Reading substitutions in a minibinder for a Gordonia DUF4352 protein

The target is a DUF4352 domain-containing protein from Gordonia.

Target sequence: MNAPVSDGAAGSFVVTSVETGIPAVGDYFTDTAQGAYTIITVTVTNTSNHSIDFNASEQHVRDASNRVFRVDGSATSLASDGDAGWFNDINPGNSVTVRLVFDMPKGSMPATIALRASGGRPALVALQ

Starting minibinder sequence: SRKLEKLKELIQKFFKDFFKNEGEIESKEILREQLEDIKREIDELSDDEEIKRELDELMDEFDGVTNEKEFAKVFFKIFKLLKKLVKELFEEEN

Here is the predicted structure of the unmutated complex.
Amino acid sequence: MNAPVSDGAAGSFVVTSVETGIPAVGDYFTDTAQGAYTIITVTVTNTSNHSIDFNASEQHVRDASNRVFRVDGSATSLASDGDAGWFNDINPGNSVTVRLVFDMPKGSMPATIALRASGGRPALVALQ
Amino acid sequence: SRKLEKLKELIQKFFKDFFKNEGEIESKEILREQLEDIKREIDELSDDEEIKRELDELMDEFDGVTNEKEFAKVFFKIFKLLKKLVKELFEEEN
């Protein structure tokens, strides 16, 4: 956490926050978790010389029991002020910061997140 | 107001249905029908002609998308505009 992890190609990722046990996200429009939301804040930097995409739908978390969770698209969109949760086009040298939201069973412990951009291989980041 | 709450419910359904259908292009027609309902409610509730013009432009763009990436991009542009409008209407009532 709080250190760059590279995919070895175009993407560099910093996980700066993991929040657990969140019952709902949003303001005027809200989503409520079936379990509880885990919200993971990631800064994605394009280290290449061409544009890359970071799509929230491609990211996933494993808990301490090795169960796999995909991002909750609607909750991610509400937590990240709309479009940041679905597609992020990142120009060379630029960064975006996104909040990724996962609906996980209450009491589950997020263990790792797999982060990828532009169809590259995943970078694995320990969350604890 | 009751009309503002109805508008929020329509927008919430529009938003949730996109994700329920996994952003698949086949859901475009269903979402387009919901946008017509939303537009009718906005026309009754808002005097903000710039937002109405922006919505009309985005609805035209929505009609022209042919793939799931562009569909999602226009969807999120529309939702962002609709959130802005609801925020403004809520602030006017309070």

All structures and binding outcomes here come from computer prediction rather than measurement.

1. What do F18V and T66K do to the starting design, our first template? Binder F18, in helix 1, only grazes target W86, and loop residue T66 makes no lasting contact. The variant is predicted to bind worse and is dropped. Neither new residue engages the target, so contacts explain little; the smaller valine may support the binder's own fold less well.

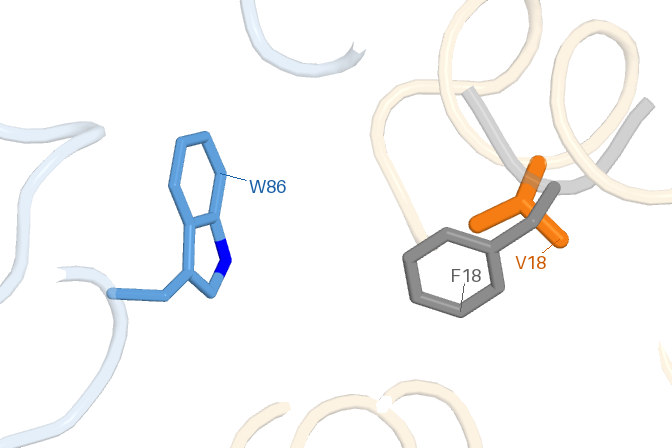
F18V near target W86, with the old side chain gray, the new one orange and target residues blue. Throughout, dashed lines are the polar contacts of just the one model drawn; some don't hold up in repeat predictions, and the text doesn't count them.

2. How do F15K and F19M fare in helix 1? F15 rests on target helix residues S74, S77 and L78, and F19 covers target G73, S74 and W86. The pair is predicted to be deleterious. K15 bonds with target D31 and S74, but binder K16 loses its salt bridge to D31, and M19 misses W86. The polar contacts probably cannot repay the lost nonpolar packing.

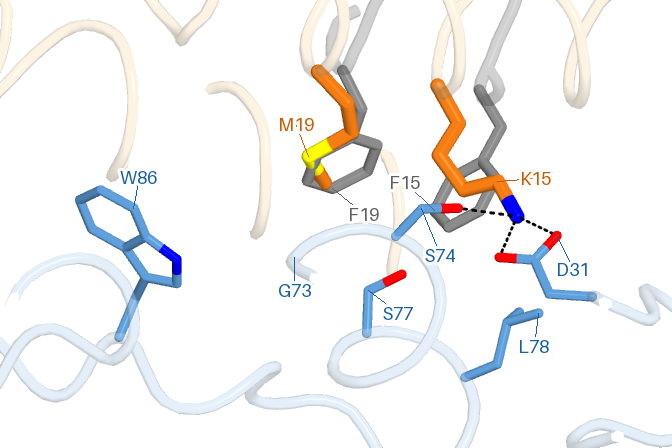
F15K and F19M with target D31, G73, S74, S77, L78 and W86.

3. What follows from F79W and K83R in helix 4? F79 touches target F29 and L78, while K83 touches F29. These substitutions are expected to enhance affinity, and both enter the template. W79 keeps the same partners with a larger ring. R83 adds a salt bridge to target D27, packing against L78 and hydrogen bonds to the L78 and S80 backbone. Arginine's branched tip may suit this site, though either substitution could be responsible.

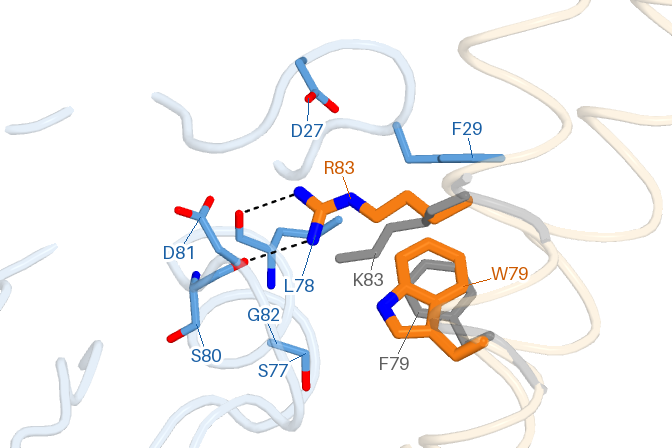
K83R and F79W with target D27, F29, L78 and S80.

4. What about K8I with F76Y? In helix 1, K8 touches target F29 and hydrogen-bonds to the Y28 backbone; in helix 4, F76 lies against target W86. The result is a predicted loss, so the template stands. I8 keeps F29 but cannot form the hydrogen bond. Y76 leaves W86 for target S77 and F87, suggesting that its hydroxyl repositions the ring.

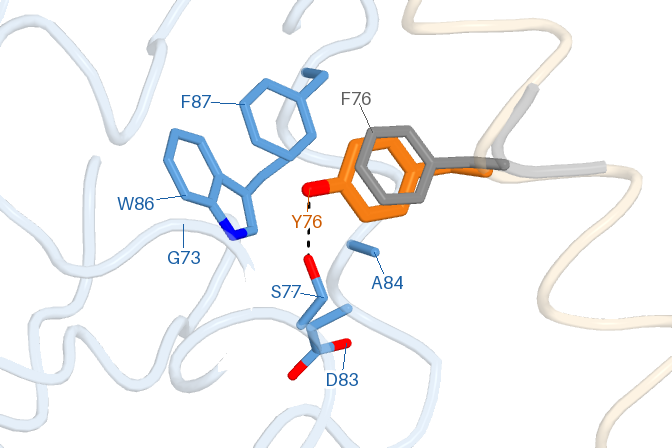
F76Y with target S77, W86 and F87.

5. Do F19W and E68T change anything? F19 spans target G73, S74 and W86, whereas E68, in helix 4, has no regular target partner. The pair is predicted to be neutral and is not kept. W19 covers the same residues and T68 stays uninvolved, so a larger aromatic ring appears tolerated at 19.

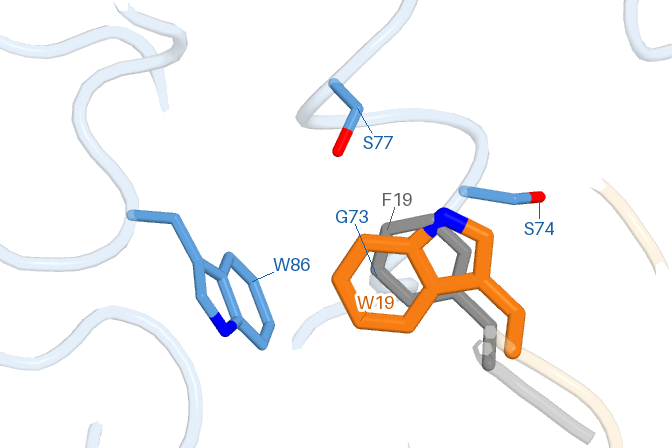
F19W with target G73, S74 and W86.

6. How does F76Y behave alongside R83M? F76 contacts target W86, and R83 links target D27, F29, L78 and S80. This variant is expected to reduce affinity and is set aside. Y76 holds W86 this time, adding target S77 and G85, but M83 retains only F29. Methionine cannot replace arginine's polar bonds, a plausible cause, although tyrosine may share the blame.

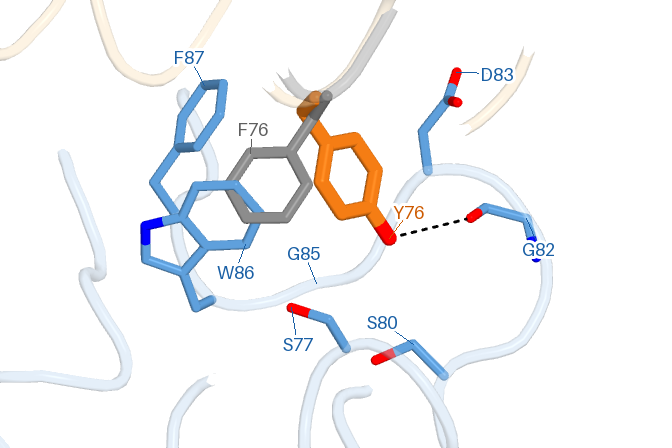
F76Y with target S77, G85 and W86.

7. What happens with I11L and K69E? I11, in helix 1, touches target F29. K69, in helix 4, leans on target F87 and forms salt bridges with strand residues D53 and D89. Binding is predicted to be worse, and the template is unchanged. L11 still meets F29, but E69 puts a negative charge beside D53. Trading attraction for repulsion is the likelier cause.

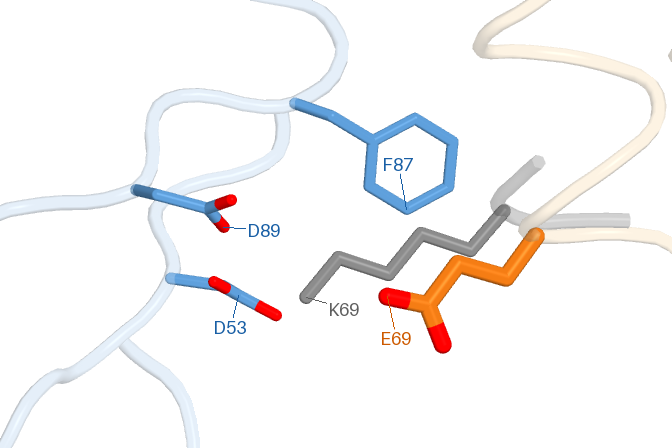
K69E with target D53, F87 and D89.

8. Where do K16N and F19I lead? K16, in helix 1, pairs with target D31, and F19 lies over target G73, S74 and W86. They lead to a large predicted loss and are discarded. N16 has no salt bridge, and I19 reaches only W86. Glycine leaves the target helix's backbone exposed, which a flat ring probably covers better than a branched side chain.

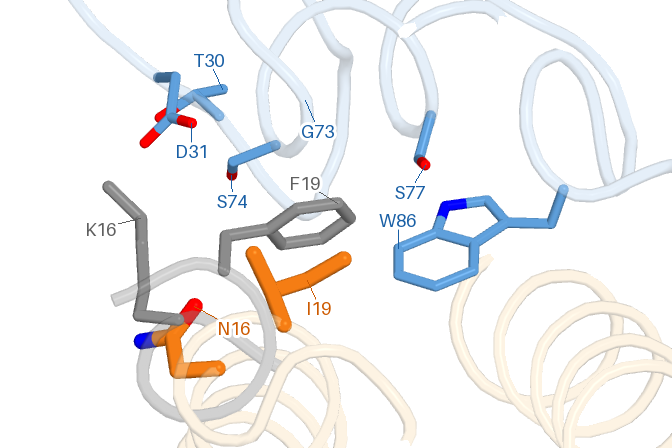
F19I and K16N with target D31, G73, S74 and W86.

9. How does the interface respond to A72E and R83F? A72, in helix 4, sits against target F87; R83 bonds with target D27 and the L78 and S80 backbone. The combination is predicted to be deleterious and goes no further. E72 exchanges F87 for a hydrogen bond to target N55, while F83 contacts target Y28, F29, D81 and G82. That packing may not make up for arginine's bonds, and an acid may suit this acidic surface poorly.

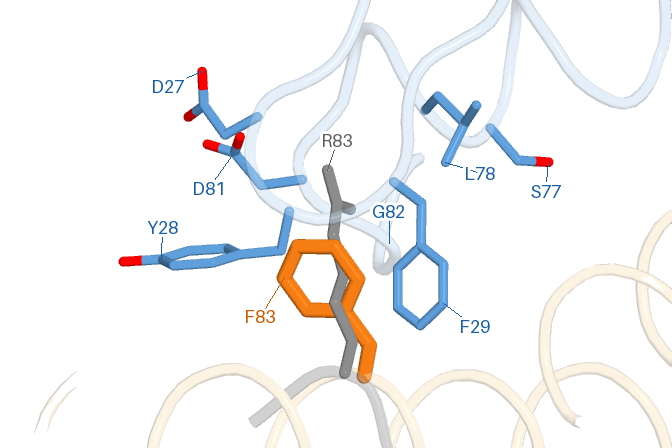
R83F with target D27, Y28, F29, D81 and G82.

10. What is the effect of Q12K and F19Y? Q12, in helix 1, touches target F29, and F19 meets target G73, S74 and W86. Predicted affinity is about the same, so the template stays. K12 adds bonds to target D31 and the T30 backbone, and Y19 hydrogen-bonds to G73 and S77 while leaving W86. Binder A72 and R83 lose some packing, perhaps offsetting these additions.

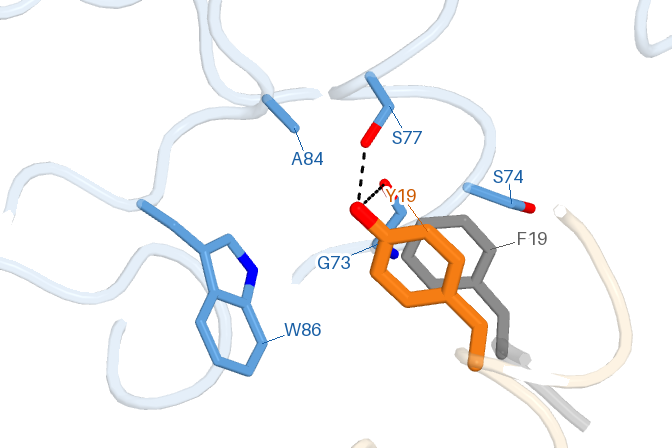
F19Y with target G73, S74, S77 and W86.

11. What comes of F15M with F19E? The two phenylalanines together cover target G73, S74, S77, L78 and W86. The variant is predicted to bind far worse and is rejected. M15 slips off S77 and L78. E19 hydrogen-bonds to the G73 and S74 backbone, but abandons W86 and approaches target D72. Charge repulsion and lost packing probably compound each other.

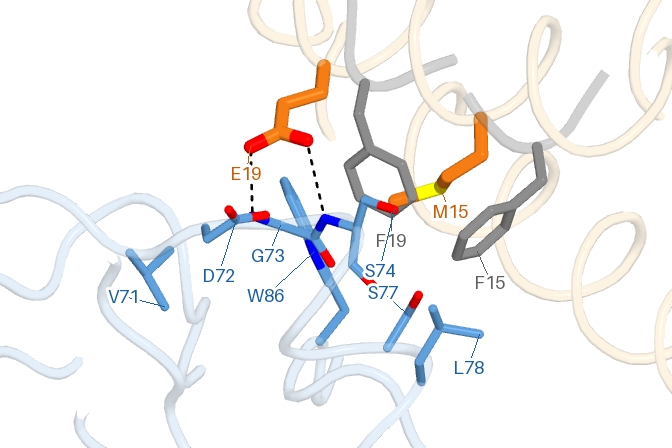
F19E and F15M with target D72, G73, S74, L78 and W86.

12. How do Q12H and F90V compare with the template? Q12 contacts target F29, and F90, late in helix 4, contacts target Y28. The pair is predicted to be neutral, and neither is adopted. H12 adds a hydrogen bond to target D31 and V90 still reaches Y28, while binder R83 loses hold of target L78. Small changes may be cancelling out.

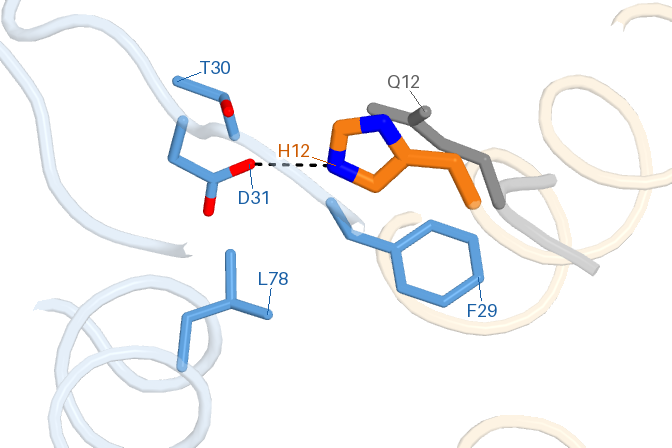
Q12H with target F29 and D31.

13. What do K8R and F15L bring? K8 meets target F29 and the Y28 backbone, and F15 lies along target S74, S77 and L78. They bring a predicted gain and join the template. L15 keeps the same partners, R8 keeps F29 without the backbone bond, and binder K80 gains a salt bridge to target D83. Leucine may fit the target helix more comfortably, but the contacts give no clear explanation.

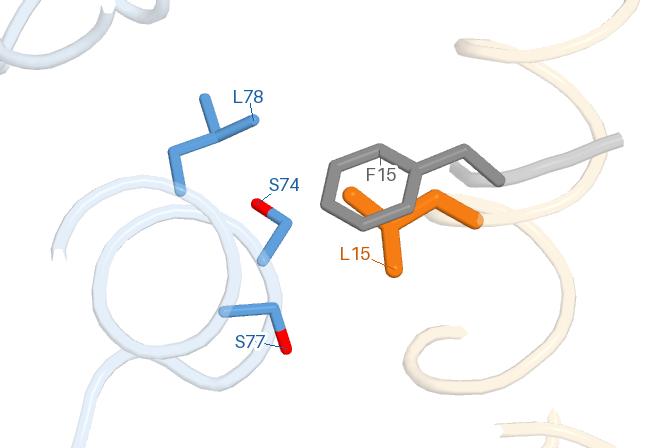
F15L with target S74, S77 and L78.

14. What if F19V is combined with F90L? F19 rests on target G73, S74 and W86, and F90 on target Y28. The pair is expected to reduce affinity sharply and is not retained. Both new residues keep their partners, yet binder K80 loses target D83 and R83 loses backbone bonds to target S77 and L78. Since valine at 90 seemed tolerated earlier, the missing ring at 19 is the stronger suspect.

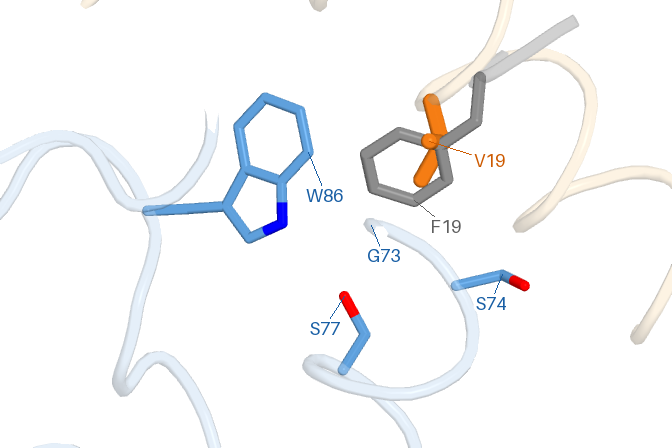
F19V with target G73, S74 and W86.

15. How do Q12W and F76L play out? Q12 touches target F29 and bonds to the T30 backbone, while F76 lies against target W86 and F87. Little change in affinity is predicted, and the template remains. W12 spreads over target F29, T30, D31 and L78, but binder L15 loses L78, and L76 keeps only W86. Contact seems to be redistributed without a net benefit.

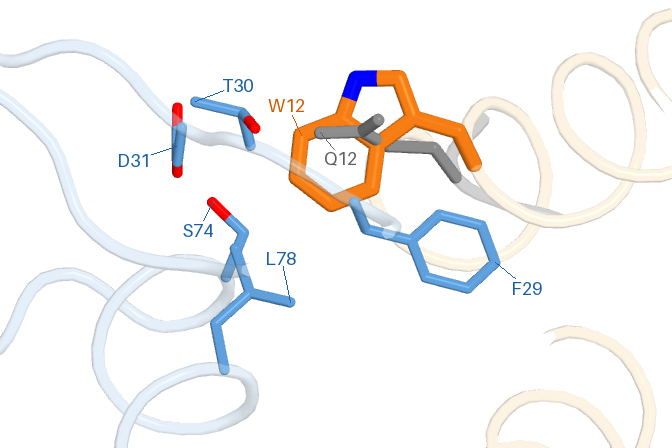
Q12W with target F29, T30, D31 and L78.

16. What does Q12H do when paired with A72M? Q12 meets target F29 and T30, and A72 touches target F87. This variant is predicted to bind better and becomes the template. H12 hydrogen-bonds to target D31, and the longer M72 reaches both W86 and F87. Methionine may fill space beside these rings. The earlier neutral Q12H variant hints that M72 matters more, but its template and second substitution differed.

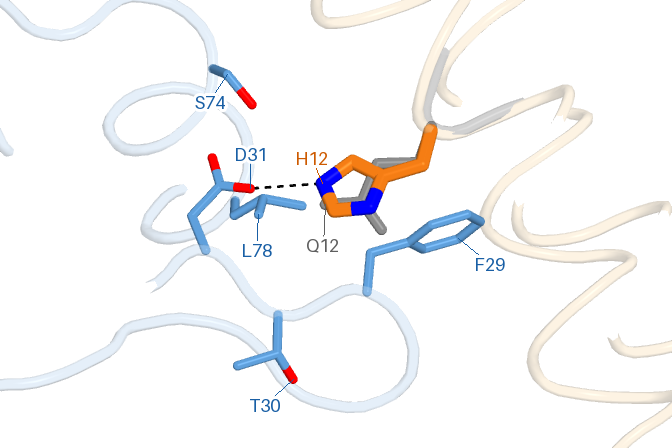
Q12H with target F29, T30 and D31.

17. What results from F19E with R83Y? F19 covers target G73, S74 and W86; R83 now touches target F29 and L78 and bonds to the S77, L78 and S80 backbone. The substitutions are predicted to be deleterious and are left out. E19 loses W86. Y83 hydrogen-bonds to target D27 and contacts nearby loop residues, but gives up the backbone bonds. Either loss could account for the result.

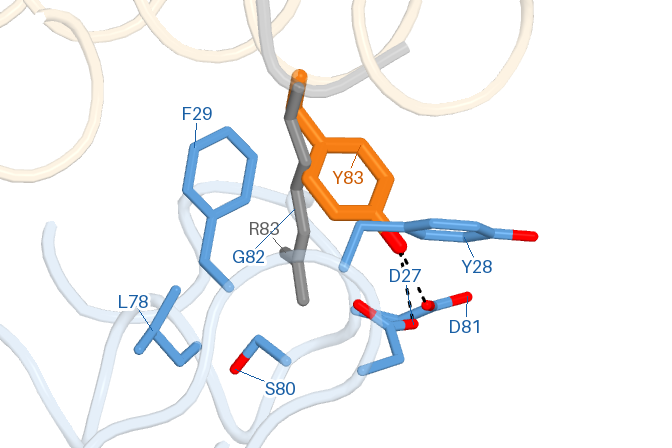
R83Y with target D27, Y28, F29, D81 and G82.

The best design overall is variant 16, which carries K8R, Q12H, F15L, A72M, F79W and K83R. It is predicted to bind far better than the starting design, with a confidently modelled interface.

Final sequence: SRKLEKLRELIHKFLKDFFKNEGEIESKEILREQLEDIKREIDELSDDEEIKRELDELMDEFDGVTNEKEFMKVFFKIWKLLRKLVKELFEEEN

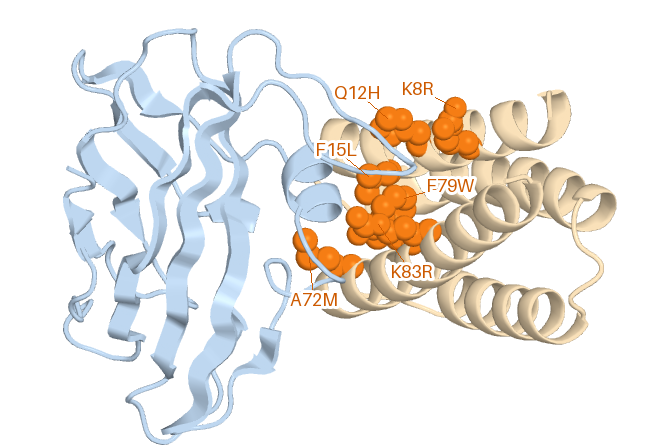
The final complex, with the target pale blue, the binder pale orange and side chains that differ from the start as orange spheres.

What does this target want from a binder? Substitutions came in pairs, so individual preferences are inferences. The predictions favor nonpolar coverage from helices 1 and 4: an aromatic ring at binder position 19 over target G73 and S74, leucine at 15 along the target helix, tryptophan at 79 against target F29 and L78, and methionine at 72 with phenylalanine at 76 beside target W86. Binder I11, V86, K87 and F90 complete the packing around target Y28 and F29.

Around these patches, the predictions favor positive charges and hydrogen-bond donors. Binder R83 engages the backbone of target S77, L78 and S80, and R8, in the final model, that of Y28. Binder H12 and K16 meet target D31, while K69 and K73 face the acidic patch of target D53 and D89. Position 12 appears the most permissive.

The predictions argue against nonaromatic residues at binder position 19, glutamate at 19, 69 or 72, tyrosine at 76, and methionine or aromatic rings in place of R83.